The target is a type II toxin-antitoxin system HicB family antitoxin from Solirubrobacterales bacterium, or possibly one domain of it.

Target sequence: MTEYAVVLEQSDDGSWWAYAPDIPGVISGAGTPEEAKSRFHGALDLYREELAKTGHELPPSRTRSAVVSV

Starting binder sequence: SEEIFNFLPQIIIEVDDNGNLSMVTNPYHPEIRVEYDGDKAEKAEKILEALKEILKEVLPDYSDDPEEYKPLEVTIKEMKEILKKLRKFVKNN

Computed backbone of the complex, before any changes:
């Protein structure tokens, strides 16, 4: 039940990045934020598998997100 | 200096038919590969060659033929730059 905050960031060309501040080794890009997040989940699974091959685990989750209105 | 320091991180690029990209890195396992959706090995090979050139440009310590492996961490900023350049290549090819 470990959850990581995911940043969905729009690029200048209208495409989207998905990455997690606590997991510096993974990023995905796609044409929509939903697609970028979905691809990030798959890439995170791959990253966990590759880390395990070298005896490493995912880092701790230390980030939360919040929304404020201006 | 007599020593040559060469760095090869693990970098795995996943590409789908729509040109969407994901990048996974692991500084502890020297390996660079590209996985294209399905069995499109020819496209993956072209993308891998482009990736190696982009890595030389973005990561000054990178070497694709190192004499000795050293861990190389890749930051989110560097990953974005690599993927931006690679996405342009994929869209144009």
């Amino acid at each position: 039940m470990t959850e990581y905050a995911v940043v969905l960031e729009q690029s200048d060309d209208g495409s989207w990045w998905a990455y997690a501040p606590d997991i510096p080794g993974v990023i995905s890009g796609a044409g929509t934020p939903e697609e970028a997040k979905s691809r990030f989940h798959g890439a995170l699974d791959l990253y966990r598998e590759e880390l395990a091959k070298t005896g490493h685990e995912l880092p701790p989750s230390r980030t939360r997100s919040a929304v404020v209105s201006v | 200096s007599e020593e040559i320091f060469n760095f090869l991180p693990q970098i795995i690029i996943e590409v789908d038919d729509n040109g969407n990209l994901s990048m996974v890195t692991n500084p502890y396992h020297p390996e660079i590969r590209v996985e294209y959706d399905g069995d499109k090995a020819e496209k993956a090979e072209k993308i891998l060659e482009a990736l190696k050139e982009i890595l030389k440009e973005v990561l000054p310590d990178y070497s694709d033929d190192p004499e000795e492996y050293k861990p190389l961490e890749v930051t989110i900023k560097e990953m974005k730059e690599i993927l931006k350049k690679l996405r342009k290549f994929v869209k144009n090819n």

Every structure and every effect on binding described here comes from computation, not experiment.

## Variant 1

Problem: Predict how replacing R with L at binder position 87 affects complex formation.

Solution: Complex formation is predicted to be disfavoured. On the binder's second helix, R87 hydrogen bonds to target S15 and rests against W17. Leucine, shorter and unable to make that bond, keeps no steady contact, which probably explains the decline. The starting design remains the incumbent, the best so far.

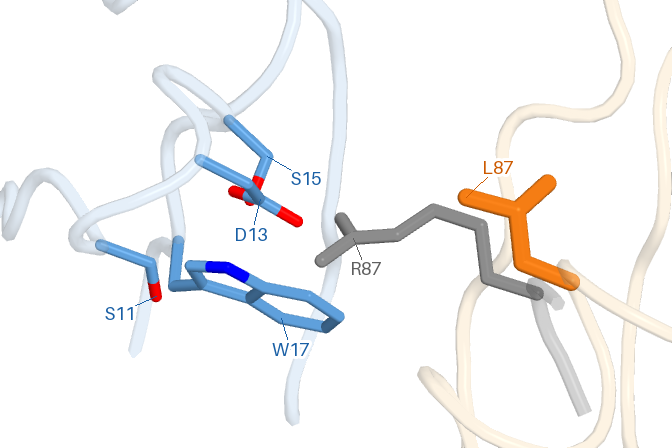
R to L at position 87 near target S11, D13, S15 and W17, with the old side chain gray, the new one orange and target residues blue. These views use one predicted model apiece and draw its polar contacts as dashes; only those that persist from model to model count as bonds in the text.

## Variant 2

Problem: True or false: with Y to E at position 28, the binder no longer binds as well as the incumbent.

Solution: False; it is predicted to bind better. The binder's loop residue Y28 lies against target T54 and H56, whereas glutamate only grazes them. Binder L21 and V24 gain contacts with target G29 and V26, so the central strand may settle better without the ring. This variant becomes the incumbent.

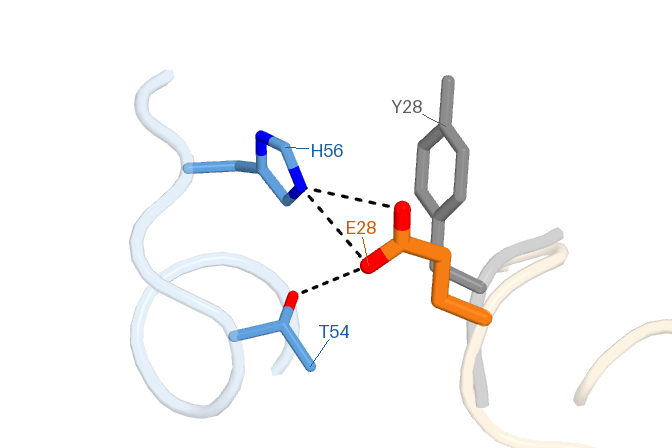
Y to E at position 28, beside target T54 and H56.

## Variant 3

Problem: Assess whether L to K at position 83 damages binding.

Solution: It does; predicted binding suffers severely. L83, on the binder's second helix, nestles against target W17 and I27. With lysine, the complex cannot be modelled reliably, so the new contacts are unknown. A charge probably sits badly against this nonpolar patch, and L83 stays.

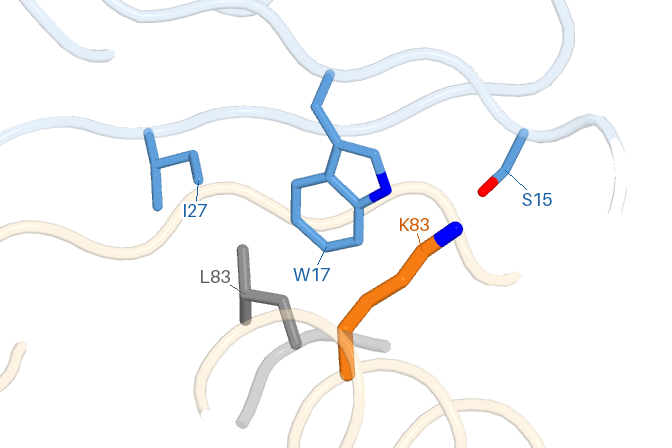
L to K at position 83, with target S15, W17 and I27.

## Variant 4

Problem: Does N to A at position 20 reduce the binder's affinity?

Solution: Yes, it sharply reduces predicted affinity. N20, on the binder's third strand, touches target A30 and R39, and so does alanine, leaving the local contacts a poor explanation. Binder L21 and L83 lose touch with target G29 and I27, suggesting a wider disturbance. The incumbent stands.

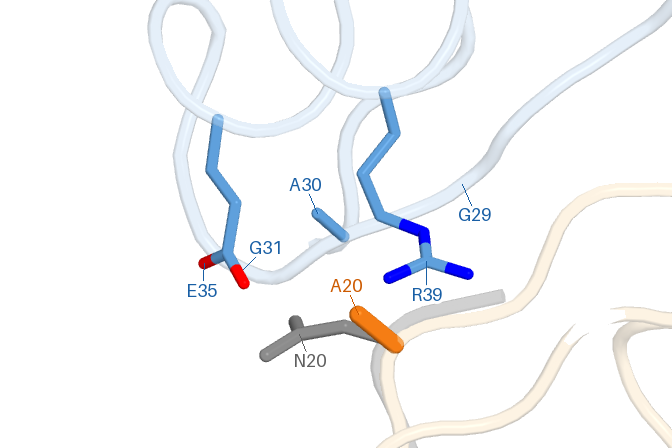
N to A at position 20, among target G29, A30, G31, E35 and R39.

## Variant 5

Problem: Does the variant with E to N at position 14 enhance binding?

Solution: No, it greatly reduces modelled binding. Both side chains, on the binder's second strand, only brush target R39 and L46. The replacement may remove a longer-range attraction to the positive R39, and binder Q10 also loses its hydrogen bond to target E50. E14 is kept.

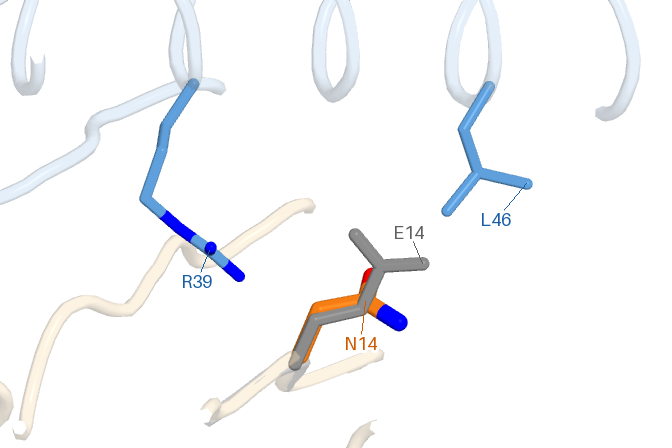
E to N at position 14, near target R39 and L46.

## Variant 6

Problem: Say whether D to E at position 16 raises binding.

Solution: It doesn't; it lowers predicted binding. Either acid on the binder's second strand forms a salt bridge with target R39. The extra methylene may shift the fit, since binder Q10 and L21 lose contact with target E50 and G29, although new hydrogen bonds appear elsewhere. D16 stays.

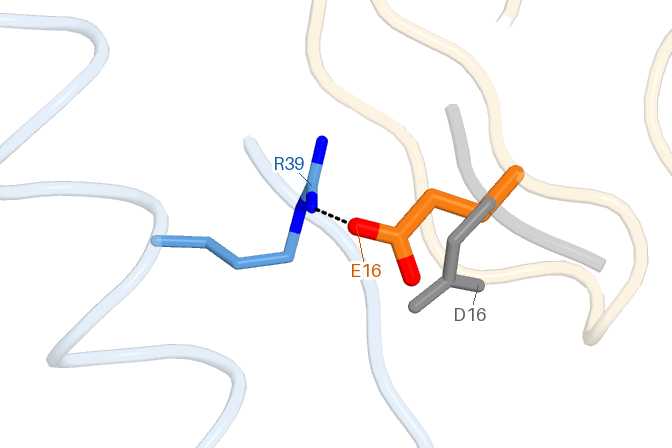
D to E at position 16, beside target R39.

## Variant 7

Problem: Predict how T to V at position 25 affects complex formation.

Solution: Complex formation is predicted to be strongly disfavoured. On the binder's third strand, both residues make a backbone hydrogen bond with target G25. Valine resembles threonine in shape but lacks its hydroxyl, which in some other variants bonds to the G25 backbone. That polar group may matter, and T25 is retained.

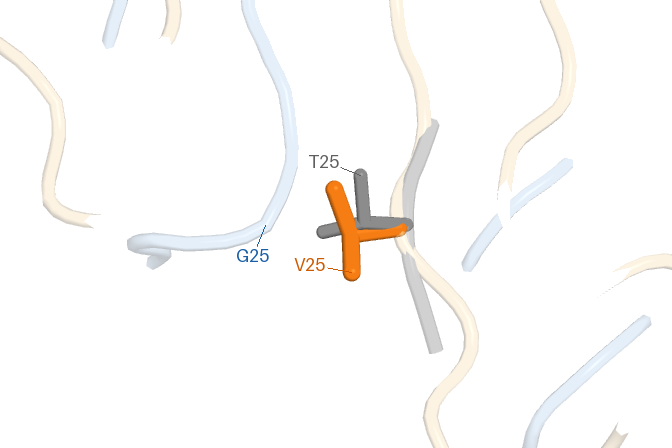
T to V at position 25, next to target G25.

## Variant 8

Problem: True or false: with M to Y at position 23, the binder no longer binds as well as the incumbent.

Solution: True; it is expected to bind less well. Tyrosine preserves the third strand's backbone hydrogen bond with target I27 and adds contact with G25 and I27. However, binder Q10 and L21 lose their hold on target E50 and G29. The rigid ring may fit less comfortably than flexible methionine, which stays.

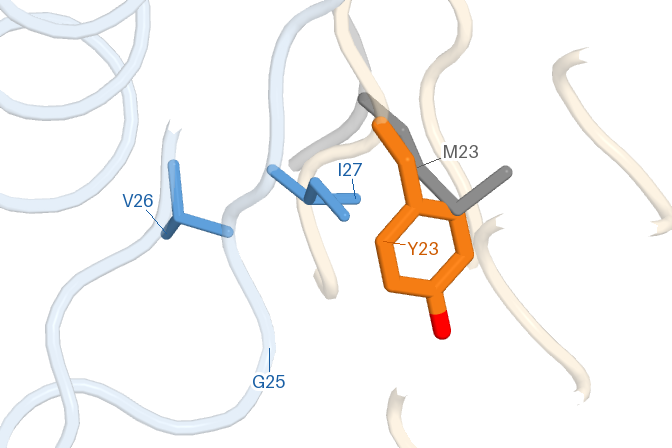
M to Y at position 23, with target G25, V26 and I27.

## Variant 9

Problem: Assess whether L to Q at position 21 damages binding.

Solution: It does; computed binding suffers heavily. L21, on the binder's third strand, fits against target W17 and G29. Glutamine keeps the backbone pairing with G29 and adds a backbone hydrogen bond to target R39, but gives up the close side-chain fit. The site appears to need a nonpolar residue, so L21 remains.

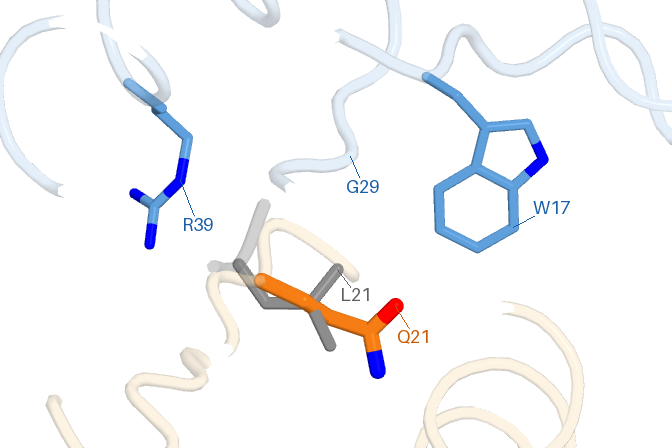
L to Q at position 21, with target W17, G29 and R39.

## Variant 10

Problem: Does I to L at position 76 reduce the binder's affinity?

Solution: Yes, predicted affinity falls steeply. From the binder's second helix, I76 touches target Y19 and P24, while leucine reaches only Y19. Binder K80 also loses contact with target W17. The two isomers are similarly hydrophobic, so the position of the branch probably matters. The incumbent holds.

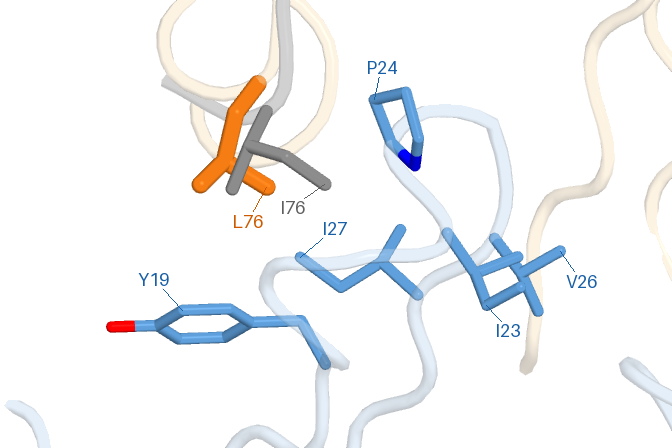
I to L at position 76, among target Y19, I23, P24, V26 and I27.

## Variant 11

Problem: Does the variant with M to I at position 79 enhance binding?

Solution: No, it is predicted to bind far more weakly. M79 extends from the binder's second helix to target G25 and I27, but isoleucine touches only I27. Glycine has no side chain to meet it halfway, so methionine's longer reach is probably needed. M79 is kept.

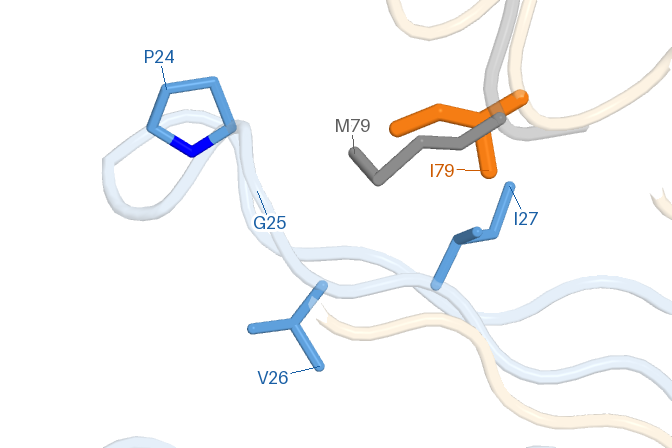
M to I at position 79, near target P24, G25, V26 and I27.

## Variant 12

Problem: Say whether N to L at position 20 raises binding.

Solution: It doesn't; modelled binding drops sharply. Leucine keeps asparagine's contacts with target A30 and R39, as alanine does. Since both small and larger nonpolar residues fare badly, the polar amide or asparagine's backbone preferences may be important near the target's charged E35 and R39. N20 stays.

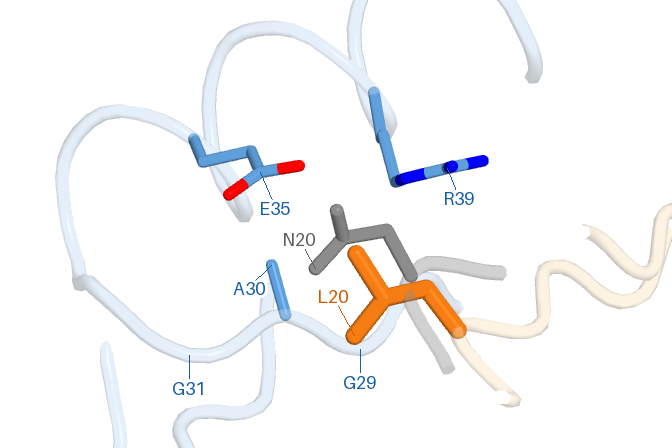
N to L at position 20, among target G29, A30, G31, E35 and R39.

## Variant 13

Problem: Predict how N to F at position 6 affects complex formation.

Solution: Complex formation is predicted to be favoured. Neither residue, on the binder's first strand, makes steady contact with the target, so the effect is presumably indirect. Binder E3 gains a salt bridge with target R39 and binder S22 a hydrogen bond to target S28, though Q10 releases target E50. This variant, which carries E28 forward, becomes the incumbent.

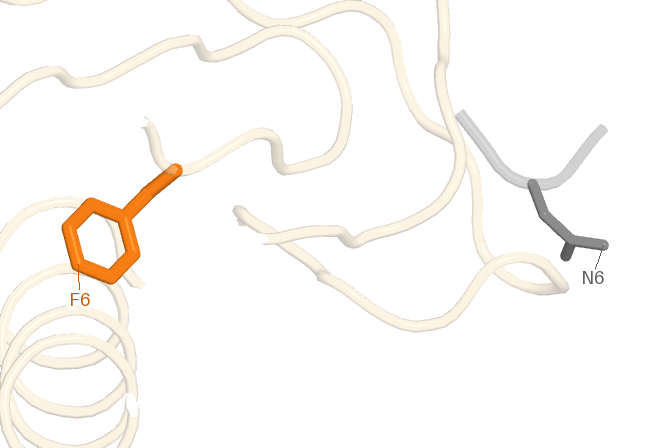
N to F at position 6, with the old binder laid onto the new pose and no target residue close enough to draw.

## Variant 14

Problem: True or false: with L to V at position 21, the binder no longer binds as well as the incumbent.

Solution: False; it is predicted to bind about as well. Valine retains leucine's contacts with target W17 and G29, including the backbone hydrogen bond. Set beside the glutamine result, this suggests that nonpolar character matters more here than exact size. With no clear gain, L21 stays.

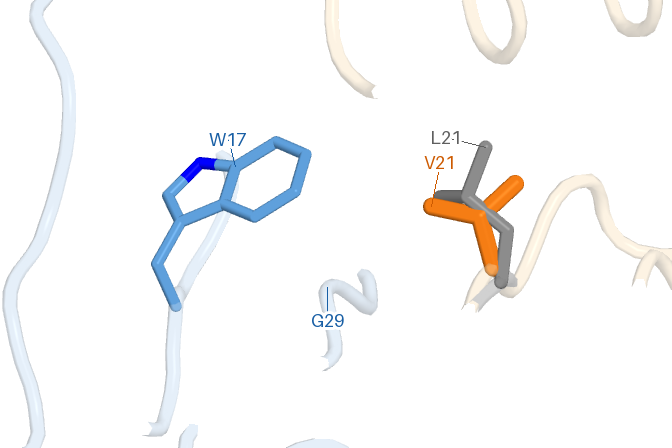
L to V at position 21, against target W17 and G29.

## Variant 15

Problem: Assess whether F to Y at position 7 damages binding.

Solution: It doesn't; predicted binding is essentially stable. Neither ring, on the binder's first strand, steadily touches the target, so the added hydroxyl probably has little to affect. A few contacts shift elsewhere, and the incumbent is unchanged.

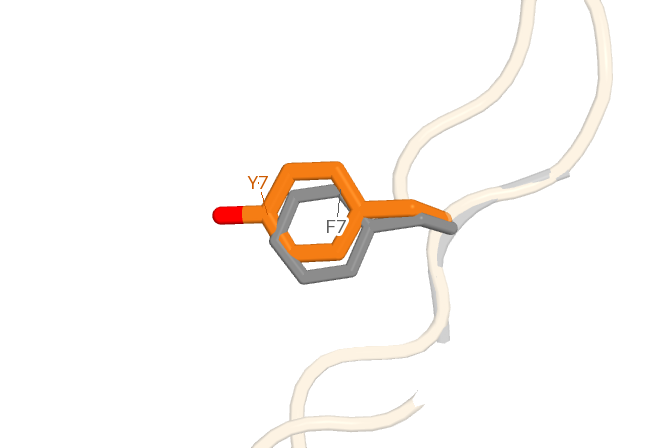
F to Y at position 7, with no target residue close enough to draw.

## Variant 16

Problem: Does M to E at position 23 reduce the binder's affinity?

Solution: Yes, predicted affinity falls drastically. Binder M23 pairs through its backbone with target I27, but glutamate yields no trustworthy arrangement of the complex. A charge is probably costly in these nonpolar surroundings, more so than tyrosine's bulk. M23 remains.

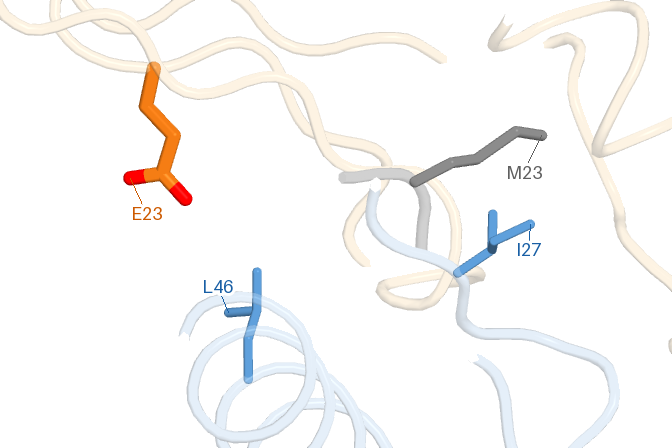
M to E at position 23, with the variant laid onto the earlier design's pose near target I27 and L46.

## Variant 17

Problem: Does the variant with I to A at position 32 enhance binding?

Solution: No, computed binding is about the same. This binder loop position makes no steady target contact with either residue, which probably explains the tolerance. Binder R87 loses touch with target W17 at little apparent cost. I32 is retained.

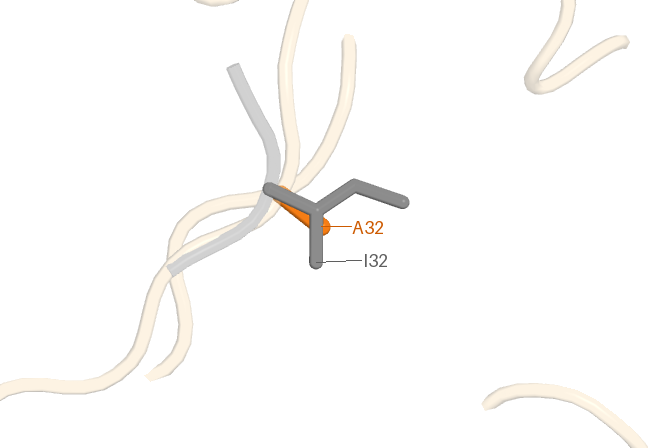
I to A at position 32, with no target residue close enough to draw.

## The final design

The best design combines Y to E at position 28 with N to F at position 6. It is predicted to bind far better than the start, with a confidently modelled interface.

Final binder sequence: SEEIFFFLPQIIIEVDDNGNLSMVTNPEHPEIRVEYDGDKAEKAEKILEALKEILKEVLPDYSDDPEEYKPLEVTIKEMKEILKKLRKFVKNN

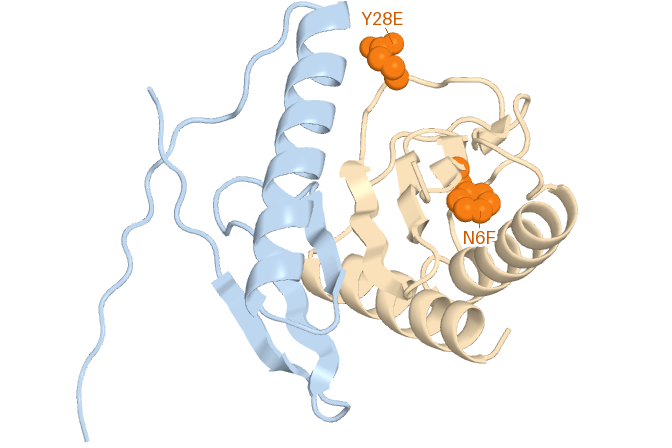
The final complex, with the target pale blue, the binder pale orange and the side chains that differ from the start as orange spheres.

## What this target wants

The predictions favour a binder strand whose backbone pairs with target G29, I27 and G25 through positions 21, 23 and 25. They prefer nonpolar leucine or valine at 21, methionine at 23, and polar asparagine and threonine at 20 and 25. Binder I12 and V24, both untested, cover the target helix around A43, L46, Y47 and E50.

Alongside, the binder's second helix meets target W17, Y19, P24, G25 and I27 with closely fitted I76, M79 and L83, supported by K80, K84 and R87. Near target R39, the predictions favour acids, specifically E14 and D16. Glutamate is preferred to tyrosine at 28, and phenylalanine to asparagine at 6, the latter apparently acting indirectly.

The models discourage charges at 23 and 83, glutamine at 21, nonpolar replacements at 20, 25 and 87, and even modest changes of shape at 16, 76 and 79. Positions 7 and 32 tolerate the replacements tried, without predicted benefit.